The target is the bacterial phosphocarrier protein HPr.

Target sequence: MANKTVEITNETGLHTRPGNEFVSLAKTFSSQIEVENQDGKRVKGTSLLKLLSLGIKKGTKVTVYAEGEDAEQAVEQLANLLENLKD

Starting binder: SLPYRILREGIKVMIKFLQDEEADPEVLNERNVRRFERRVKRMIRRVFVNNPRAGRRIIRELDRKLNAVIKSKDVDDLVSALNDIVIAILKELQ

Backbone model:
């Protein structure tokens, strides 16, 4: 089990297109991926609609969880994606 | 862009339906799924007003997937179906 918390800094947050990029990357790992917002709502990171339902916007602290053989790699890459979101 | 704004509003409708089901699983019934499907079809037609062939193709896939959801009554099937449809729309808008 691995996890990392990042703060979202881009103006538009994790909306449809970057949400799909996150999901696409998450699906490449064998680990089970979950994403949690500051309110404690936790969803599968491979489900686009569940991910979008978290309302992740500028200033949101988001935690990525991974459990599986590639958990540390998954958390590192997914957190990096979130840290580098662009508008 | 107007197609992406229309899609964003359609996604809100999808998320609301999933939230309603989460609060009350009895929401996942044929009547509610058919009403929901009509709203999603309207969104797809608006997104693809200038490419109706793509719109019709995606609508056929939606109908097939939601027919299966009505039979299974499995929320995971619903979520998977809607994810697939949003992704298909995004690919066509690319």

All structures and outcomes here are computed predictions, not measurements, and real binding may differ.

## Variant 1: R8D

In the R8D variant, predicted recognition of HPr is better than in the starting design. Arg8, on the binder's first helix, has no stable partner, whereas Asp8 hydrogen-bonds to target Thr16. A short carboxylate is a good acceptor for a threonine hydroxyl, which probably explains the gain. This variant becomes the incumbent.

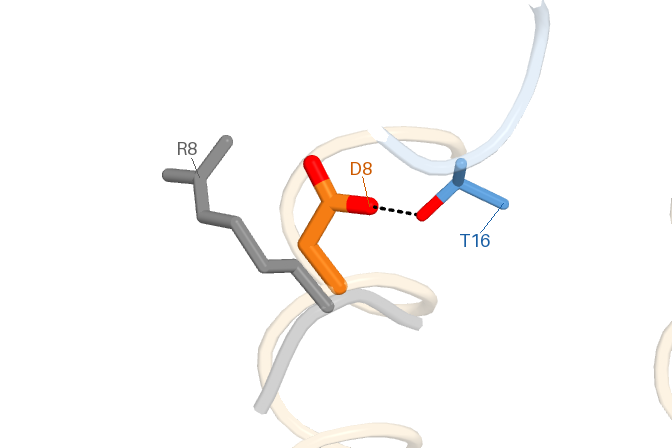
R8D beside target Thr16, with the old side chain gray, the new one orange and the target blue. Throughout, dashed lines are the polar contacts of just the one model drawn; the description keeps to bonds found in a majority of the models.

## Variant 2: L82V

Consider L82V: relative to the incumbent, predicted affinity falls sharply. Leu82, on the binder's fourth helix, rests against target Leu49, which the shorter valine hardly reaches. Binder Ile15 and Val86 pick up contact with that leucine while Leu18 loses it, apparently a poor exchange. Leu82 stays.

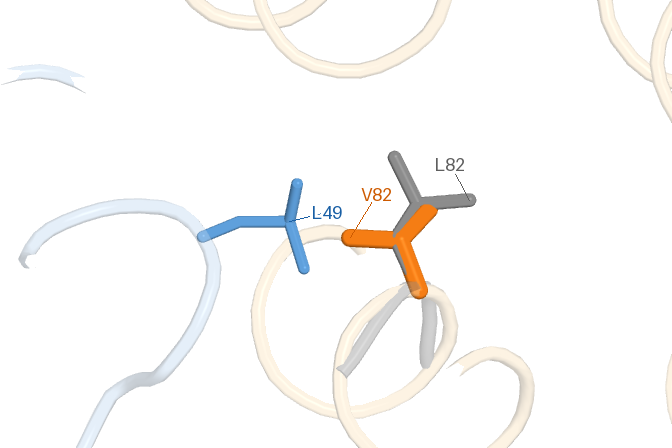
L82V with target Leu49.

## Variant 3: I15F

Applied to the incumbent, I15F is predicted to be very detrimental to binding. Ile15, on helix 1, lies against target Leu52 and Ser53. Phenylalanine keeps both and adds Leu49, but binder Met14 and Leu18 come off Leu49, and Asn83 loses its hydrogen bond to target Ser47. The ring seems to make room at its neighbors' expense, and is not kept.

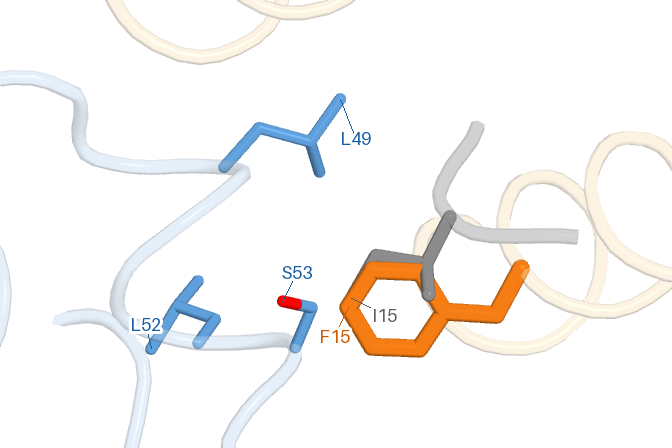
I15F with target Leu49, Leu52 and Ser53.

## Variant 4: I15W

With I15W, modelled recognition is far poorer. Tryptophan retains only target Ser53, while binder Ile11 parts from target Thr16 and binder Leu18 from target Leu49. As with phenylalanine, the likely trouble is too much bulk, so Ile15 remains.

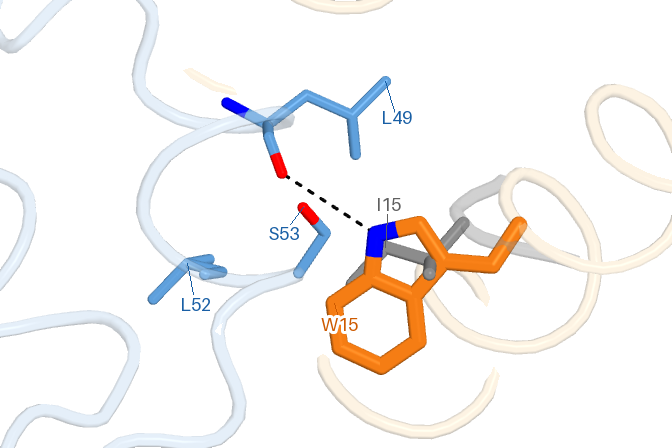
I15W with target Leu49, Leu52 and Ser53.

## Variant 5: M14Y

Take M14Y, for which computed affinity is much lower than the incumbent's. Either side chain at this helix 1 position touches target Leu49, but with tyrosine, binder Leu18 no longer does. A rigid ring may fit less easily than flexible methionine, though the contacts hardly explain so large a drop. Met14 is retained.

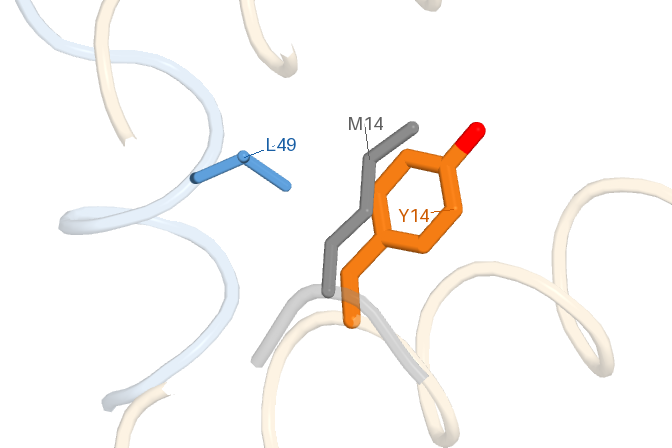
M14Y with target Leu49.

## Variant 6: L82F and L90W

Together, L82F and L90W are predicted to harm binding severely. On helix 4, Phe82 still meets target Leu49, while Trp90 keeps target Thr16 and trades Asn20 for Arg17. Binder Tyr4, Leu18 and Val86 lose their respective partners, Arg17, Leu49 and Leu48. Crowding is plausible, but neither substitution can be blamed alone, and both are dropped.

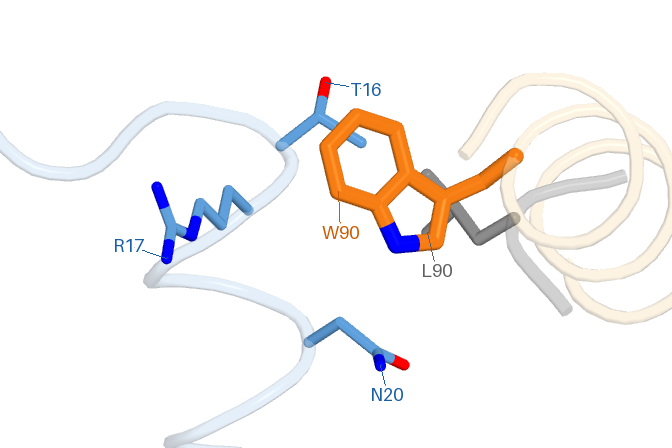
L90W with target Thr16, Arg17 and Asn20.

## Variant 7: M14F and N83V

In the variant carrying M14F and N83V, predicted recognition is far poorer. In the incumbent, Met14 touches target Leu49, and Asn83 on helix 4 hydrogen-bonds to target Ser47 and the backbone of Leu48 and Leu49. A valine side chain cannot make those bonds. However, the binder is not reliably placed on HPr, and the two effects cannot be separated. Neither substitution is kept.

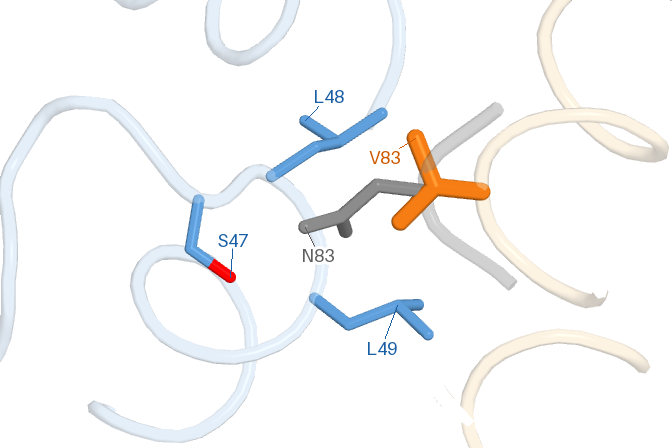
N83V with target Ser47, Leu48 and Leu49.

## Variant 8: V86F and L90S

Consider V86F with L90S: expected affinity drops steeply. On helix 4, Val86 normally sits against target Leu48, and Leu90 against target Thr16 and Asn20. One substitution adds bulk and the other removes hydrophobic surface. Either could hurt, but there is no trustworthy model of this complex to inspect. The incumbent stands.

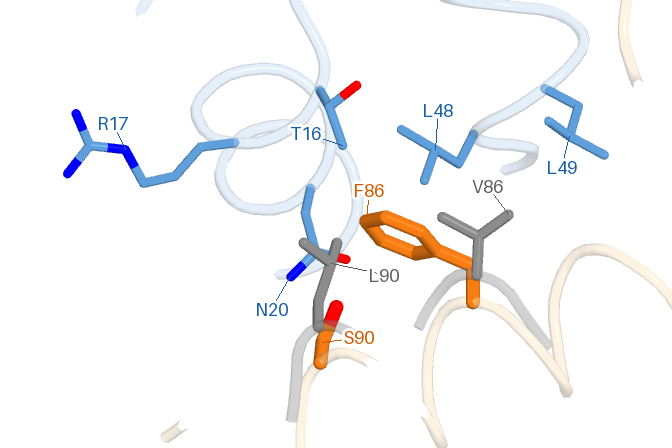
V86F and L90S with target Thr16, Arg17, Asn20, Leu48 and Leu49.

## Variant 9: V49E

V49E is predicted to be roughly neutral for binding. The binder's Val49 lies in a loop, where neither valine nor glutamate makes lasting contact with HPr, so the new charge presumably matters little. It is not carried forward.

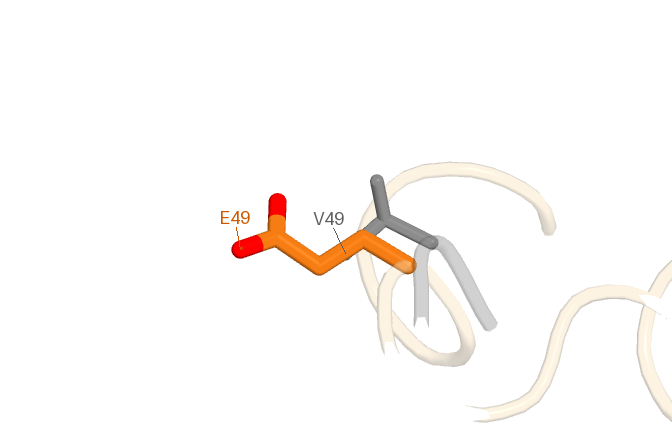
V49E, with no target residue near enough to draw.

## Variant 10: L18I

In the L18I variant, predicted recognition improves. Both isomers pack from helix 1 against target Leu49, and elsewhere binder Val79 loses contact with target Lys50. Branching closer to the backbone may give a better fit, but the contacts do not explain the gain. Ile18 joins Asp8 in the incumbent.

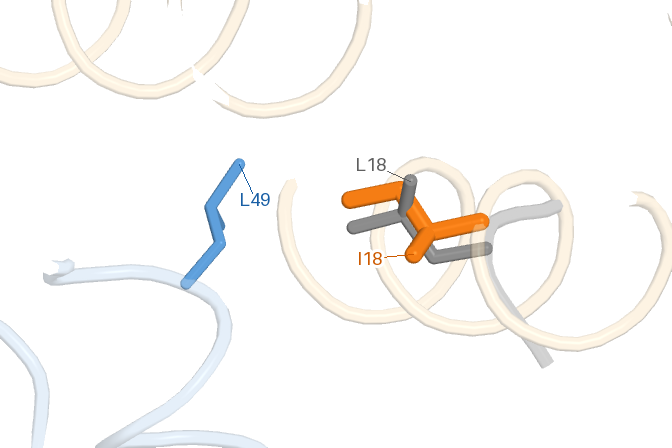
L18I with target Leu49.

## Variant 11: Y4W and N83M

Take Y4W with N83M, where computed affinity is greatly lowered. On helix 1, Trp4 keeps tyrosine's contact with target Arg17 and adds Thr16, which also gains contacts from binder Leu7 and Asp8. Met83 lies against target Ser47, Leu48 and Leu49 without asparagine's hydrogen bonds, and binder Met14, Ile18 and Leu82 all leave Leu49. Losing the polar anchor is a plausible cause, though it is not isolated here. Both substitutions are discarded.

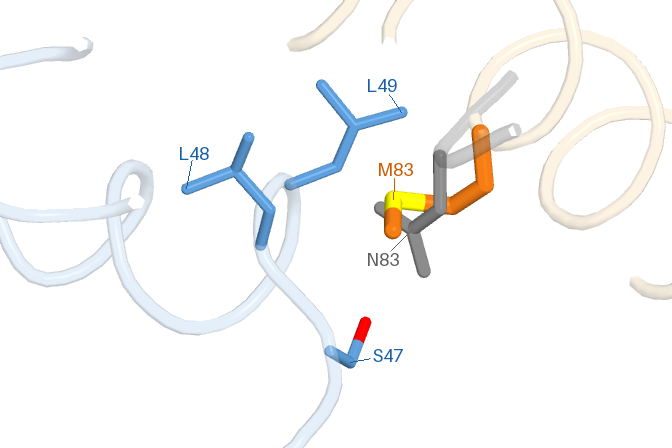
N83M with target Ser47, Leu48 and Leu49.

## Variant 12: I15Y and I18L

Applied together, I15Y and I18L are predicted to be very damaging. No dependable complex emerges to show what becomes of the packing on target Leu49, Leu52 and Ser53. Since I18L merely restores the previous incumbent's leucine, suspicion falls mainly on Tyr15, in line with the other aromatics there. Both isoleucines stay.

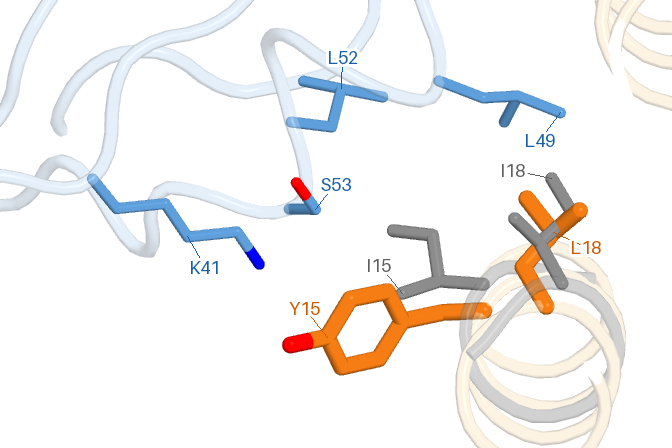
I15Y and I18L with target Lys41, Leu49, Leu52 and Ser53.

## Variant 13: V86Y

With V86Y, modelled recognition is much poorer. Val86 tucks against target Leu48, whereas the tyrosine variant cannot be positioned with confidence. The site may be too tight for a ring, which would also fit the earlier variant containing Phe86. Valine is retained.

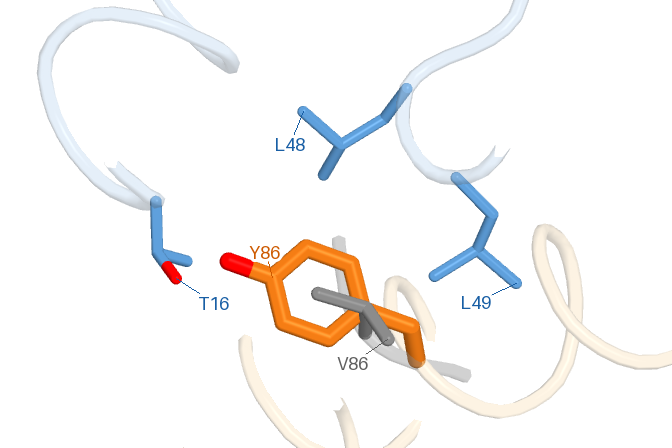
V86Y with target Thr16, Leu48 and Leu49.

## Variant 14: N83W

Consider N83W: predicted affinity is far below the incumbent's. The binding geometry is too uncertain to read, but this time position 83 changes alone. A bulky indole probably cannot reproduce asparagine's hydrogen bonds to target Ser47 and the adjoining backbone. The substitution is set aside.

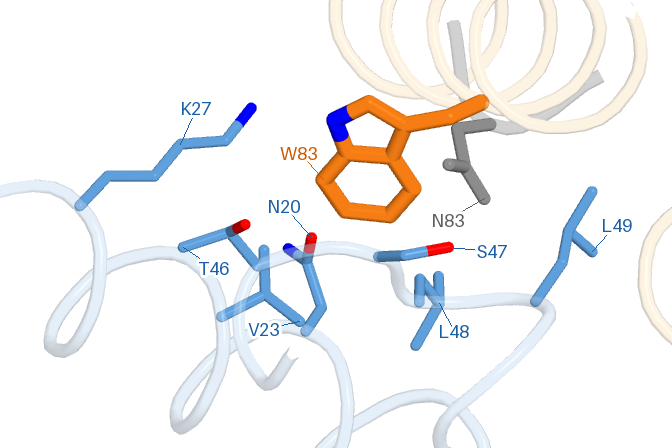
N83W with nearby target residues, including Ser47, Leu48 and Leu49.

## Variant 15: I87R

I87R is expected to leave binding about the same. Ile87, on helix 4, only grazes target Asn20, Lys27 and Leu48. Arginine packs against Asn20 and hydrogen-bonds to it and to target Ser24, but brings its positive charge near Lys27. Repulsion may cancel the benefit of the new bonds, and the incumbent is unchanged.

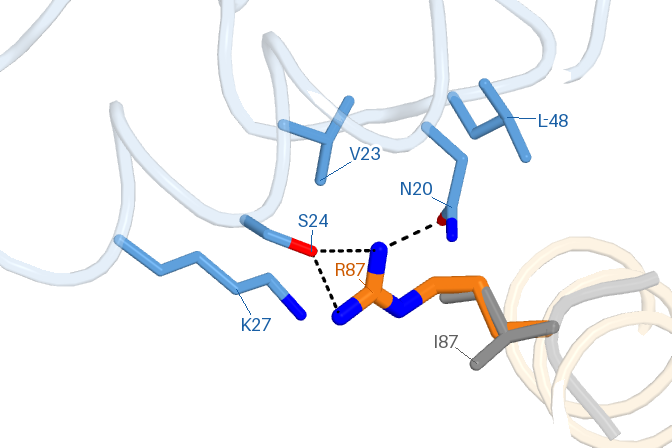
I87R with target Asn20, Val23, Ser24, Lys27 and Leu48.

## Variant 16: I11A and N83D

In the variant combining I11A and N83D, predicted recognition is better. On helix 1, Ala11 gives up most of isoleucine's packing against target Thr16, Leu49 and Leu52. Binder Leu7 now reaches Thr16, and Asp8 gains contact with target His15 and a hydrogen bond to the Thr16 backbone. Asp83 preserves asparagine's hydrogen bonds, although binder Leu82 loses target Leu49.

Alanine may let the helix settle closer, and a carboxylate should suit the backbone NH groups at the start of a target helix. Neither substitution is tested alone, and both enter the incumbent.

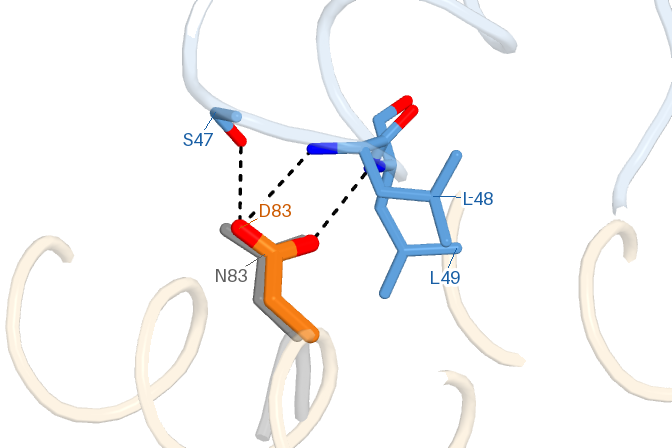
N83D with target Ser47, Leu48 and Leu49.

## Variant 17: L7K

Take L7K, which lowers computed affinity relative to the incumbent. Leu7, on helix 1, presses against target Thr16, which lysine only brushes. Binder Asp8 loses target His15 and its bond to the Thr16 backbone, while binder Val86 shifts from Thr16 to target Leu49. Leucine's packing seems to help seat this end of the helix, and Leu7 stays.

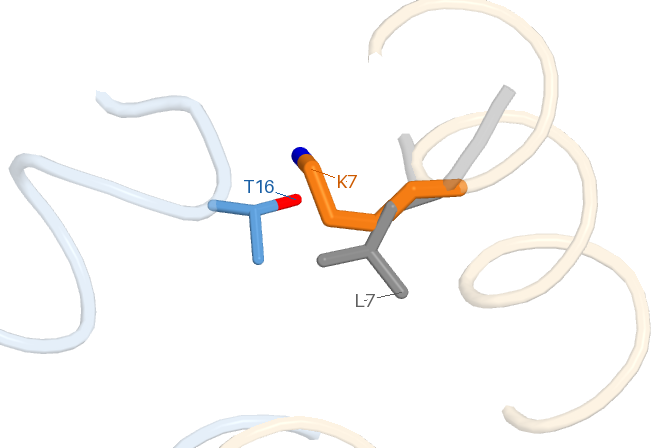
L7K with target Thr16.

## The resulting design

The best design is variant 16, which carries R8D, I11A, L18I and N83D. It is predicted to bind far better than the start, with a confidently modelled interface.

Final sequence: SLPYRILDEGAKVMIKFIQDEEADPEVLNERNVRRFERRVKRMIRRVFVNNPRAGRRIIRELDRKLNAVIKSKDVDDLVSALDDIVIAILKELQ

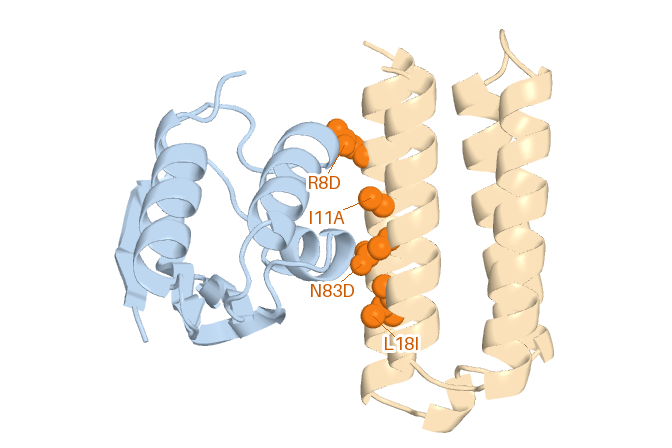
The final complex, with HPr pale blue, the binder pale orange and side chains that differ from the start as orange spheres.

## What HPr wants from a binder

The predictions favor aliphatic side chains on helices 1 and 4 around target Leu48, Leu49 and Leu52. Binder Met14, Ile15, Ile18 and Val86 supply this packing, and leucine is preferred to valine at 82. Nearby, target Lys50 meets binder Val79 and forms a salt bridge with binder Glu22, though neither position is varied.

Short hydrogen-bond acceptors are favored as anchors: Asp83 for target Ser47 and the backbone of Leu48 and Leu49, and Asp8 for target Thr16. Binder Tyr4, Leu7 and Leu90 cover the target patch formed by Thr16, Arg17 and Asn20, and a small residue suits position 11, at least alongside Asp83.

The predictions argue against aromatic rings at binder positions 14, 15 and 86, lysine at 7, and hydrophobic replacements at 83.